# Reading a nanobody interface on a DUF3365 protein

A glutamate on a β-strand of the target, a DUF3365 domain-containing protein from Pseudomonadota, lies where two binding loops of a 124-residue nanobody meet.

Target sequence: MYKKLTITLFAAIISLPVLASDDVTEARALIKQFGSTLKGQLVGAMKEGGPVKALKFCNVRAPGIASDTAASSGWEVGRTSLKIRSKENAPDAWELGVLEQFESKKASGADPAKLDFSEVVESNGKKIFRYMKAIPTEKACLKCHAAKVSPEVEAELKELYPDDKARGFKEGDIRGAFSLSKPL

Starting nanobody: QVQLQESGGGLVQPGGSLRLSCAASGRTSSSYTMGWFRQAPGKGREFVASIRWRVGLTDYTDSVKGRFTISRDNAKNTMYLQMNNLKPEDTATYYCARSDGFRLYETADYYDHWGQGTQVTVSS

In silico complex, binder last:
């Protein structure tokens, strides 16, 4: 009498949520590319003509860098803030909620340099991946974003950005966020 | 260089439906926002809806949420506004507009290109 012992291994299909998606990884890579390009050109403008040259760079050239990144990747890539300098960076309702949560988390002791958020939203029945990453205020930013700036910076801000709200920042404040979207 | 042409306006009874179209020419990029604005007699231009062309994110003024749907057909370079359950207060000239920025904008001043307008009249 031989007893067949059939050991059926049920591999439980554990559908665990993937903690980091390909979309989050791609968003972070695009932020690095976009941010490095902006910073490199901003630093160059600062060296060439100080904060006034840097303000002209942001006004004239920075939108083109965002557009080029979007064209090469299929994402929309930009920046937004609770205190905007340029009107085109005004947050939508979703972005506003995320920016407010970043401020709340910072107030509770979170490091602004580590704050991000992603969500899949629906619009007209279509799914869209959204990602935001906080931008901390660095010392170099204070030449144009502090409560007091030089008279020549003040004059240039009034000319280029008459409705500017992006003032009164201190080092370590949340200056704004990168904001990215991709259709799924 | 961008030209916008609205169509689909008309006279409709309360509770009726219309679909507006906005054909765009001079397409060079997908990173822009299109929107619908309306102007009733004796009033300023009012935001109705917008769509971010590349990603399809939409926004609506509160008074049209659930009744109006903005959409686009990228192959035809055409934006639409489906207007359902129309009310007398929806009577206006409807304008399509395009911003060279990609964010959803509610302020007419941010839009760089405008159509001629199409009349929508909701009356018994």

That glutamate is target Glu76, and the loops are the binder's CDR2 and CDR3. Numbering is sequential along each chain and follows no antibody scheme. All structures and binding effects here are computed, not measured. Each candidate is compared with the parent sequence, the best design so far.

## 1. R52Y and L57F

Is the effect of R52Y with L57F on affinity positive, negative, or null?

Prediction: Strongly negative. In the parent's CDR2, Arg52 forms salt bridges with target Glu76 and Asp92, while Leu57 rests against target Ile128 and Arg130. The candidate cannot be placed reliably, so neither new ring can be singled out.

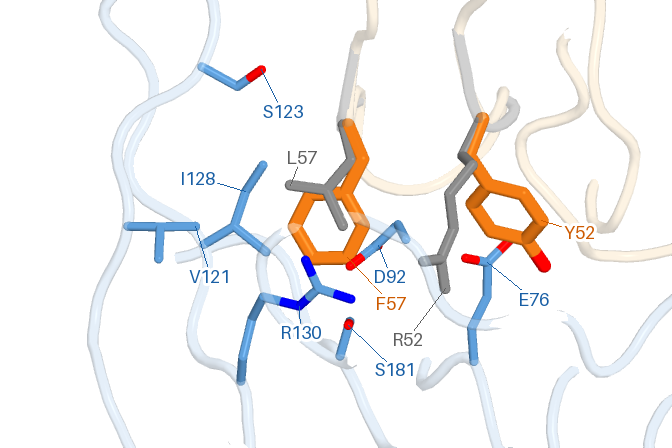
R52Y and L57F overlaid on the parent pose near target Glu76, Asp92 and Ile128, with old side chains gray, new ones orange and target residues blue. These views use one predicted model apiece and draw its polar contacts as dashes; the text follows the consensus of the predictions, so the two can differ.

## 2. F102V

Is the F102V candidate worth pursuing for binding?

Prediction: Not for binding; it is about unchanged. In CDR3, Phe102 touches target Glu76 and Val77, whereas valine reaches only Glu76. The ring's extra reach appears to add little here, and the parent sequence stays.

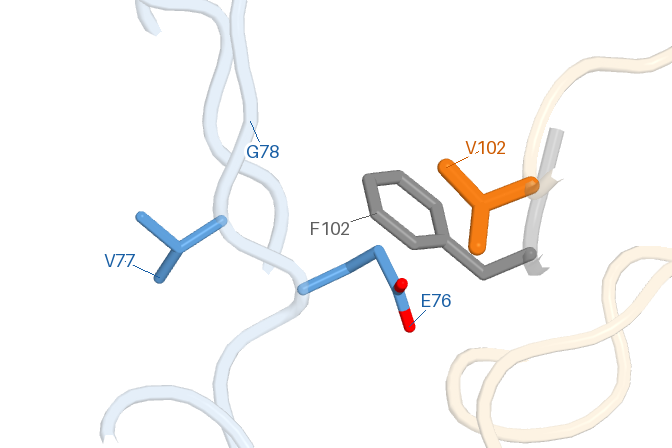
F102V beside target Glu76, Val77 and Gly78.

## 3. T107D

Would the T107D candidate bind less well than the parent sequence?

Prediction: No, it would bind better. Neither side chain at this CDR3 position makes steady contact with the target. Elsewhere, binder Arg54 shifts from target Glu76 toward Gly74 and Trp75, but the contacts do not clearly explain the gain. T107D is carried forward.

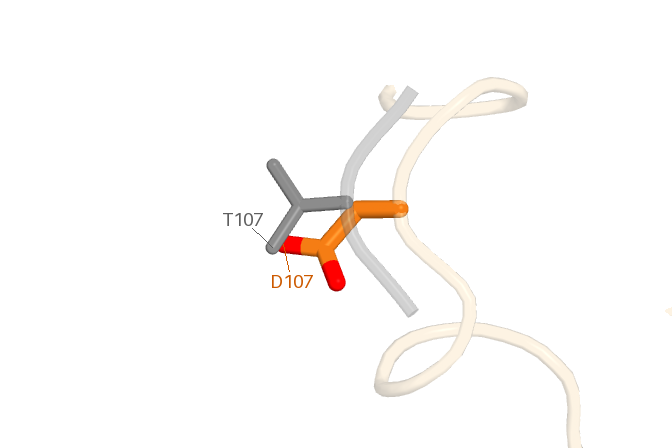
T107D, with no target residue close enough to draw.

## 4. V55S, G56A and R103H

Does the candidate with V55S, G56A and R103H outperform the parent sequence at binding?

Prediction: No, it underperforms badly. In CDR2, Ser55 hydrogen-bonds to target Glu76 but gives up valine's packing against Ser181 and Pro183; binder position 56 stays peripheral. In CDR3, His103 replaces arginine's salt bridge to target Glu95 with a hydrogen bond and loses the bonds to the Glu88 and Ala90 backbones. Lost packing and lost charge are both plausible causes.

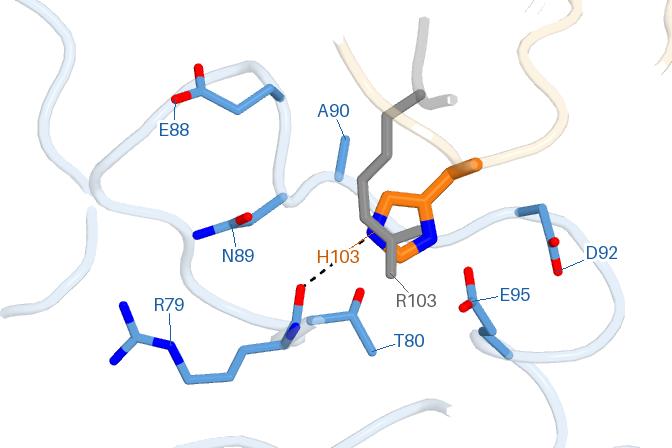
R103H among target Arg79, Glu88, Ala90 and Glu95.

## 5. V55Y

Is the effect of V55Y on affinity positive, negative, or null?

Prediction: Strongly negative. Binder Val55 nestles against target Glu76, Ser181 and Pro183. With tyrosine, no dependable binding arrangement emerges, perhaps because the ring is too large for that space.

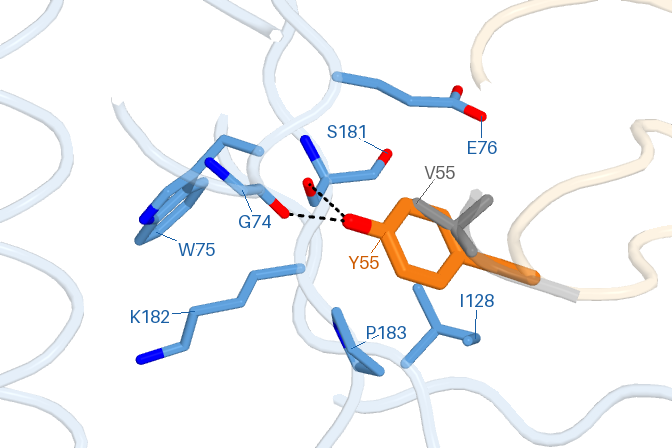
V55Y near target Glu76, Ser181 and Pro183.

## 6. R54Y

Is the R54Y candidate worth pursuing for binding?

Prediction: No, it binds far worse. In CDR2, Arg54 lies against target Gly74 and Trp75. Tyrosine loses Trp75, though it bonds to the Gly74 backbone and reaches Glu76 and Pro183. These additions may not compensate for removing a positive charge near the acidic Glu76.

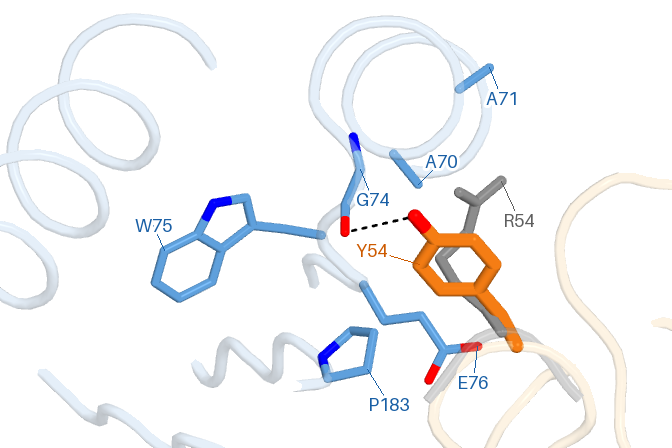
R54Y beside target Gly74, Trp75, Glu76 and Pro183.

## 7. R52K and R54K

Would the candidate with R52K and R54K bind less well than the parent sequence?

Prediction: Yes, less well. Binder Lys52 keeps the salt bridge to target Glu76, loses the one to Asp92 and bonds to Ser181. Binder Lys54 bonds to the backbones of target Ala70 and Trp75. Both charges survive, which suggests that side-chain shape also matters.

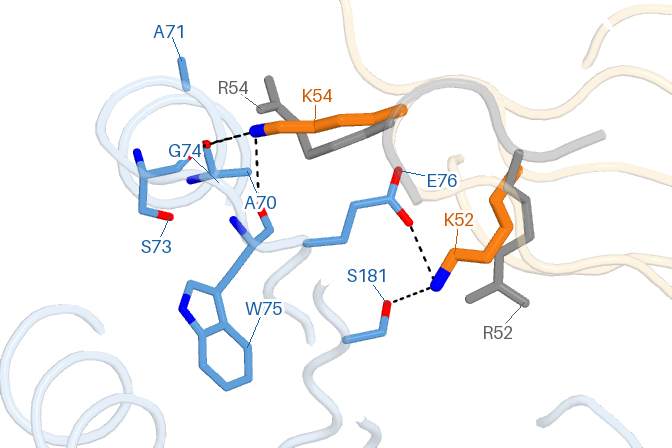
R52K and R54K near target Ala70, Trp75, Glu76 and Ser181.

## 8. R52S, Y105L and Y110R

Does the candidate with R52S, Y105L and Y110R outperform the parent sequence at binding?

Prediction: Yes, it outperforms. Binder Ser52 gives up arginine's salt bridges but removes a positive charge from beside target Arg130. Target Glu76 now takes a salt bridge from binder Arg54 and a hydrogen bond from binder Ser31.

In CDR3, where both tyrosines only grazed the target, Leu105 makes no steady contact and Arg110 bonds to the backbone of target Lys87. Reduced repulsion and the new bonds may all help, but their shares cannot be separated. All three substitutions are carried forward.

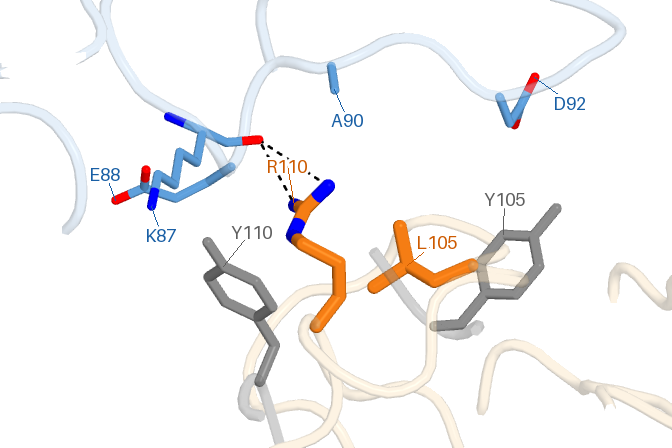
Y105L and Y110R near target Lys87, Glu88 and Asp92.

## 9. V55F and R103E

Is the effect of V55F with R103E on affinity positive, negative, or null?

Prediction: Strongly negative. Phenylalanine adds bulk where binder Val55 meets target Ser181 and Pro183, and glutamate reverses the charge that pairs with target Glu95. Either could explain why the candidate finds no convincing placement.

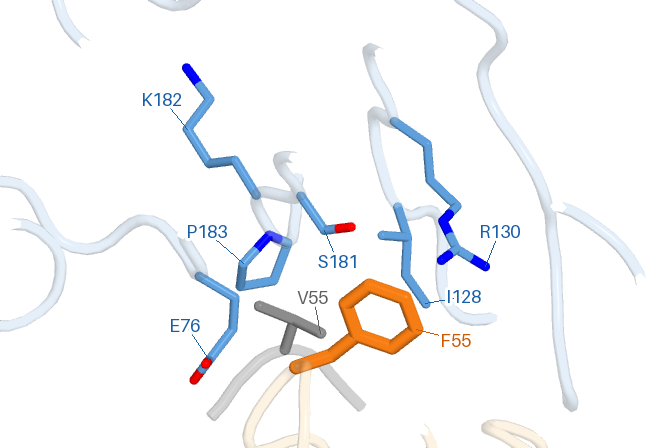
V55F near target Glu76, Ser181 and Pro183.

## 10. R54S and T58A

Is the candidate with R54S and T58A worth pursuing for binding?

Prediction: No, it binds far worse. Binder Ser54 hydrogen-bonds to target Glu76, but the salt bridge and the packing along Ala70, Gly74 and Trp75 disappear. Also in CDR2, Ala58 holds target Ser123 only through its backbone, having lost threonine's hydroxyl. Both losses may contribute.

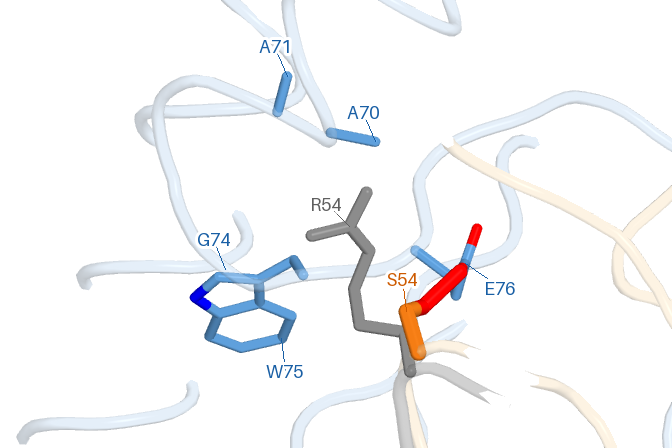
R54S beside target Ala70, Gly74, Trp75 and Glu76.

## 11. R103L and R110Q

Would the candidate with R103L and R110Q bind less well than the parent sequence?

Prediction: Yes, far less well. Leucine cannot reproduce binder Arg103's salt bridge to target Glu95 or its bonds to the Arg79 and Glu88 backbones. Glutamine replaces the arginine that holds target Lys87. The modelled complex is too uncertain to show which matters more.

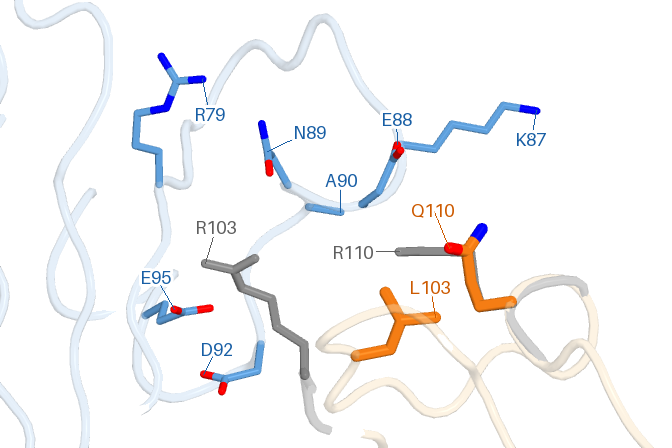
R103L and R110Q overlaid on the parent pose near target Arg79, Lys87 and Glu95.

## 12. F102L and R103Y

Does the candidate with F102L and R103Y outperform the parent sequence at binding?

Prediction: No, it falls far short. The parent's Phe102 lies along target Glu76, Val77 and Gly78, but the candidate's contacts cannot be established. Since binder position 102 tolerates valine in candidate 2, losing arginine's pairing with target Glu95 is the likelier cause.

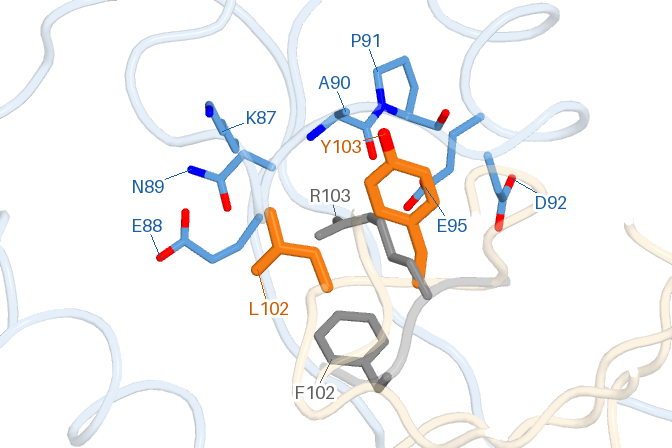
F102L and R103Y overlaid on the parent pose near target Glu88, Asp92 and Glu95.

## 13. G56H and F102Y

Is the effect of G56H with F102Y on affinity positive, negative, or null?

Prediction: Negative. Binder His56, like glycine, only brushes the target near Ser123 and Ile128. Binder Tyr102 keeps contact with target Glu76 but loses Val77 and Gly78. The added hydroxyl may suit this strand poorly, or CDR2 may miss glycine's flexibility.

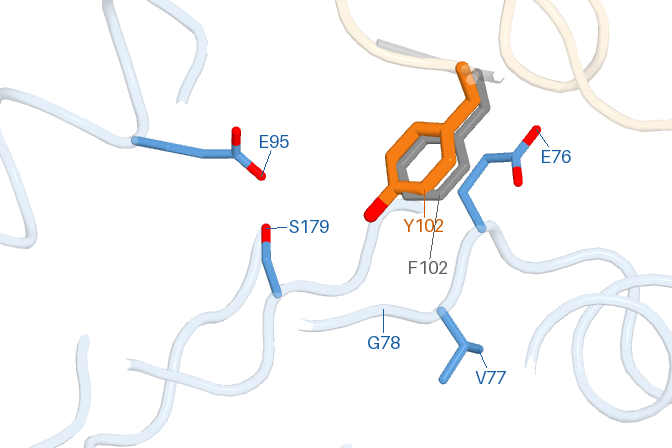
F102Y beside target Glu76, Val77 and Gly78.

## 14. S31W, R54L and R110E

Is the candidate with S31W, R54L and R110E worth pursuing for binding?

Prediction: No, it binds far worse. The substitutions remove both polar partners of target Glu76, Ser31 in CDR1 and Arg54 in CDR2, along with the arginine bonded to target Lys87. No trustworthy complex results, so individual effects remain unresolved.

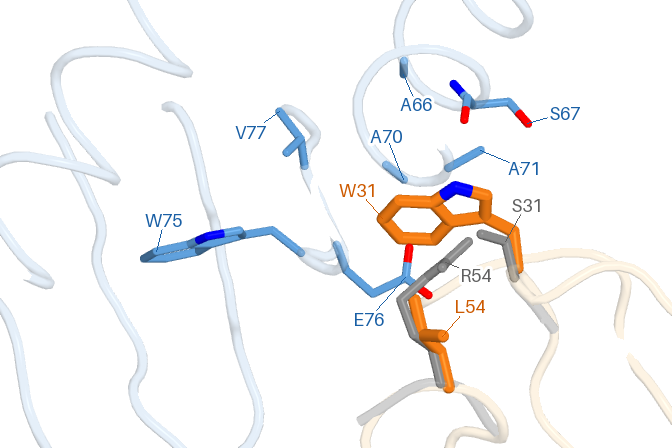
S31W and R54L overlaid on the parent pose near target Ala70, Trp75 and Glu76.

## 15. D109E

Would the D109E candidate bind less well than the parent sequence?

Prediction: No, about as well. This CDR3 position has no lasting target contact before or after, and its charge is unchanged. The parent sequence keeps Asp109.

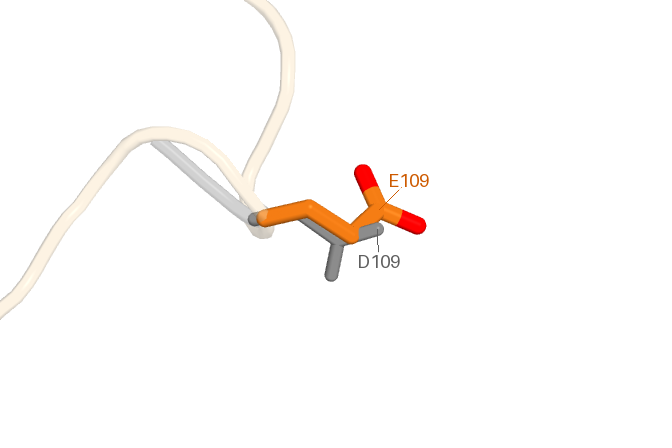
D109E, with no target residue near enough to show.

## 16. R54L, V55I and R103K

Does the candidate with R54L, V55I and R103K outperform the parent sequence at binding?

Prediction: No, it underperforms by a wide margin. Binder Leu54 touches target Glu76 without a salt bridge, while binder Ile55 preserves valine's packing. Binder Lys103 still pairs with target Glu95 but loses the bond to the Glu88 backbone. Arginine's forked tip may link partners that lysine cannot, although this candidate does not isolate that effect.

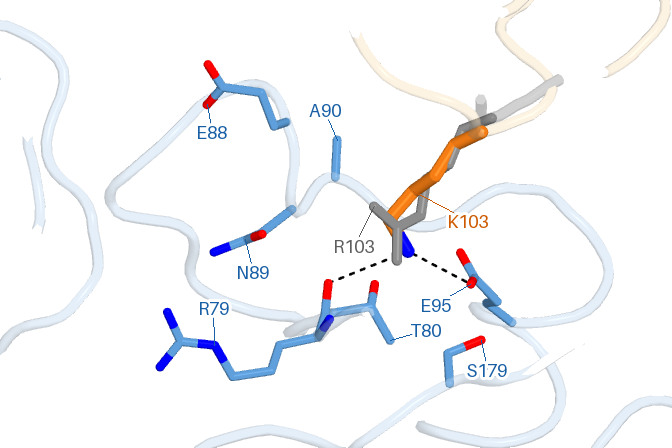
R103K among target Arg79, Glu88 and Glu95.

## 17. L104V and E106P

Is the effect of L104V with E106P on affinity positive, negative, or null?

Prediction: Positive. In CDR3, position 104 still only skims target Asp92 and position 106 still lacks steady contact, but Leu105 between them now settles against Asp92. Proline and branched valine may steady the loop, or shedding a negative charge may help near this acidic patch. Both substitutions are carried forward.

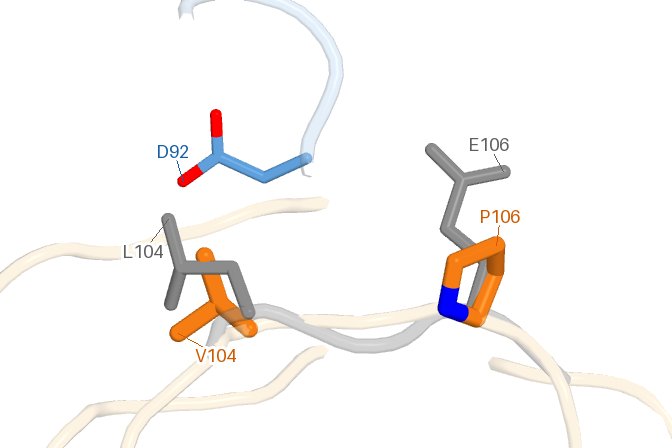
L104V and E106P near target Asp92.

## 18. R103D

Is the R103D candidate worth pursuing for binding?

Prediction: No, it binds far worse. Aspartate cannot donate arginine's hydrogen bonds to the target's Arg79 and Glu88 backbones, and it probably repels Glu95. The candidate has no reliable position on the target.

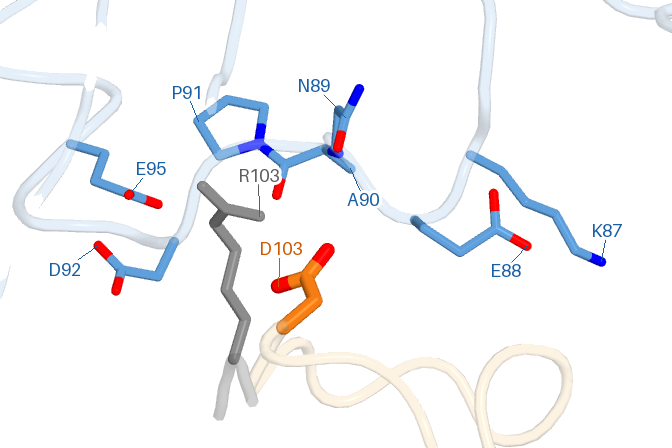
R103D overlaid on the parent pose near target Arg79, Glu88 and Glu95.

## What this target wants from a binder

Candidate 17 is the overall best, predicted to bind far better than the start, with a confidently modelled interface. It carries R52S, L104V, Y105L, E106P, T107D and Y110R.

Final nanobody: QVQLQESGGGLVQPGGSLRLSCAASGRTSSSYTMGWFRQAPGKGREFVASISWRVGLTDYTDSVKGRFTISRDNAKNTMYLQMNNLKPEDTATYYCARSDGFRVLPDADRYDHWGQGTQVTVSS

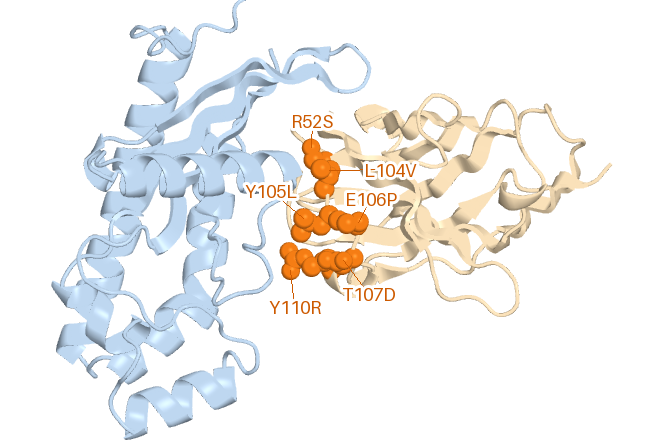
The final complex, target pale blue and binder pale orange, with side chains that differ from the start as orange spheres.

The predictions favor arginine at binder positions 54 and 103. Arg54 pairs with target Glu76 while lying along Ala70, Gly74 and Trp75. Arg103 pairs with target Glu95 while bonding to the Arg79 and Glu88 backbones.

They also favor nonpolar packing from the binder: compact Val55 against target Ser181 to Pro183, Leu57 against target Ile128 and Arg130, and phenylalanine or valine at 102. Binder Ser31, Thr58, Tyr60 and Arg110 add hydrogen bonds to target Glu76, Ser123, Asn124 and Lys87 respectively, though none is tested alone. A small, neutral residue at binder position 52 fits the best design, and CDR3 positions with little direct contact are worth exploring.

The predictions argue against replacing Arg54 or Arg103, even with lysine, against an aromatic ring at binder position 55, and against an acidic side chain facing target Glu95.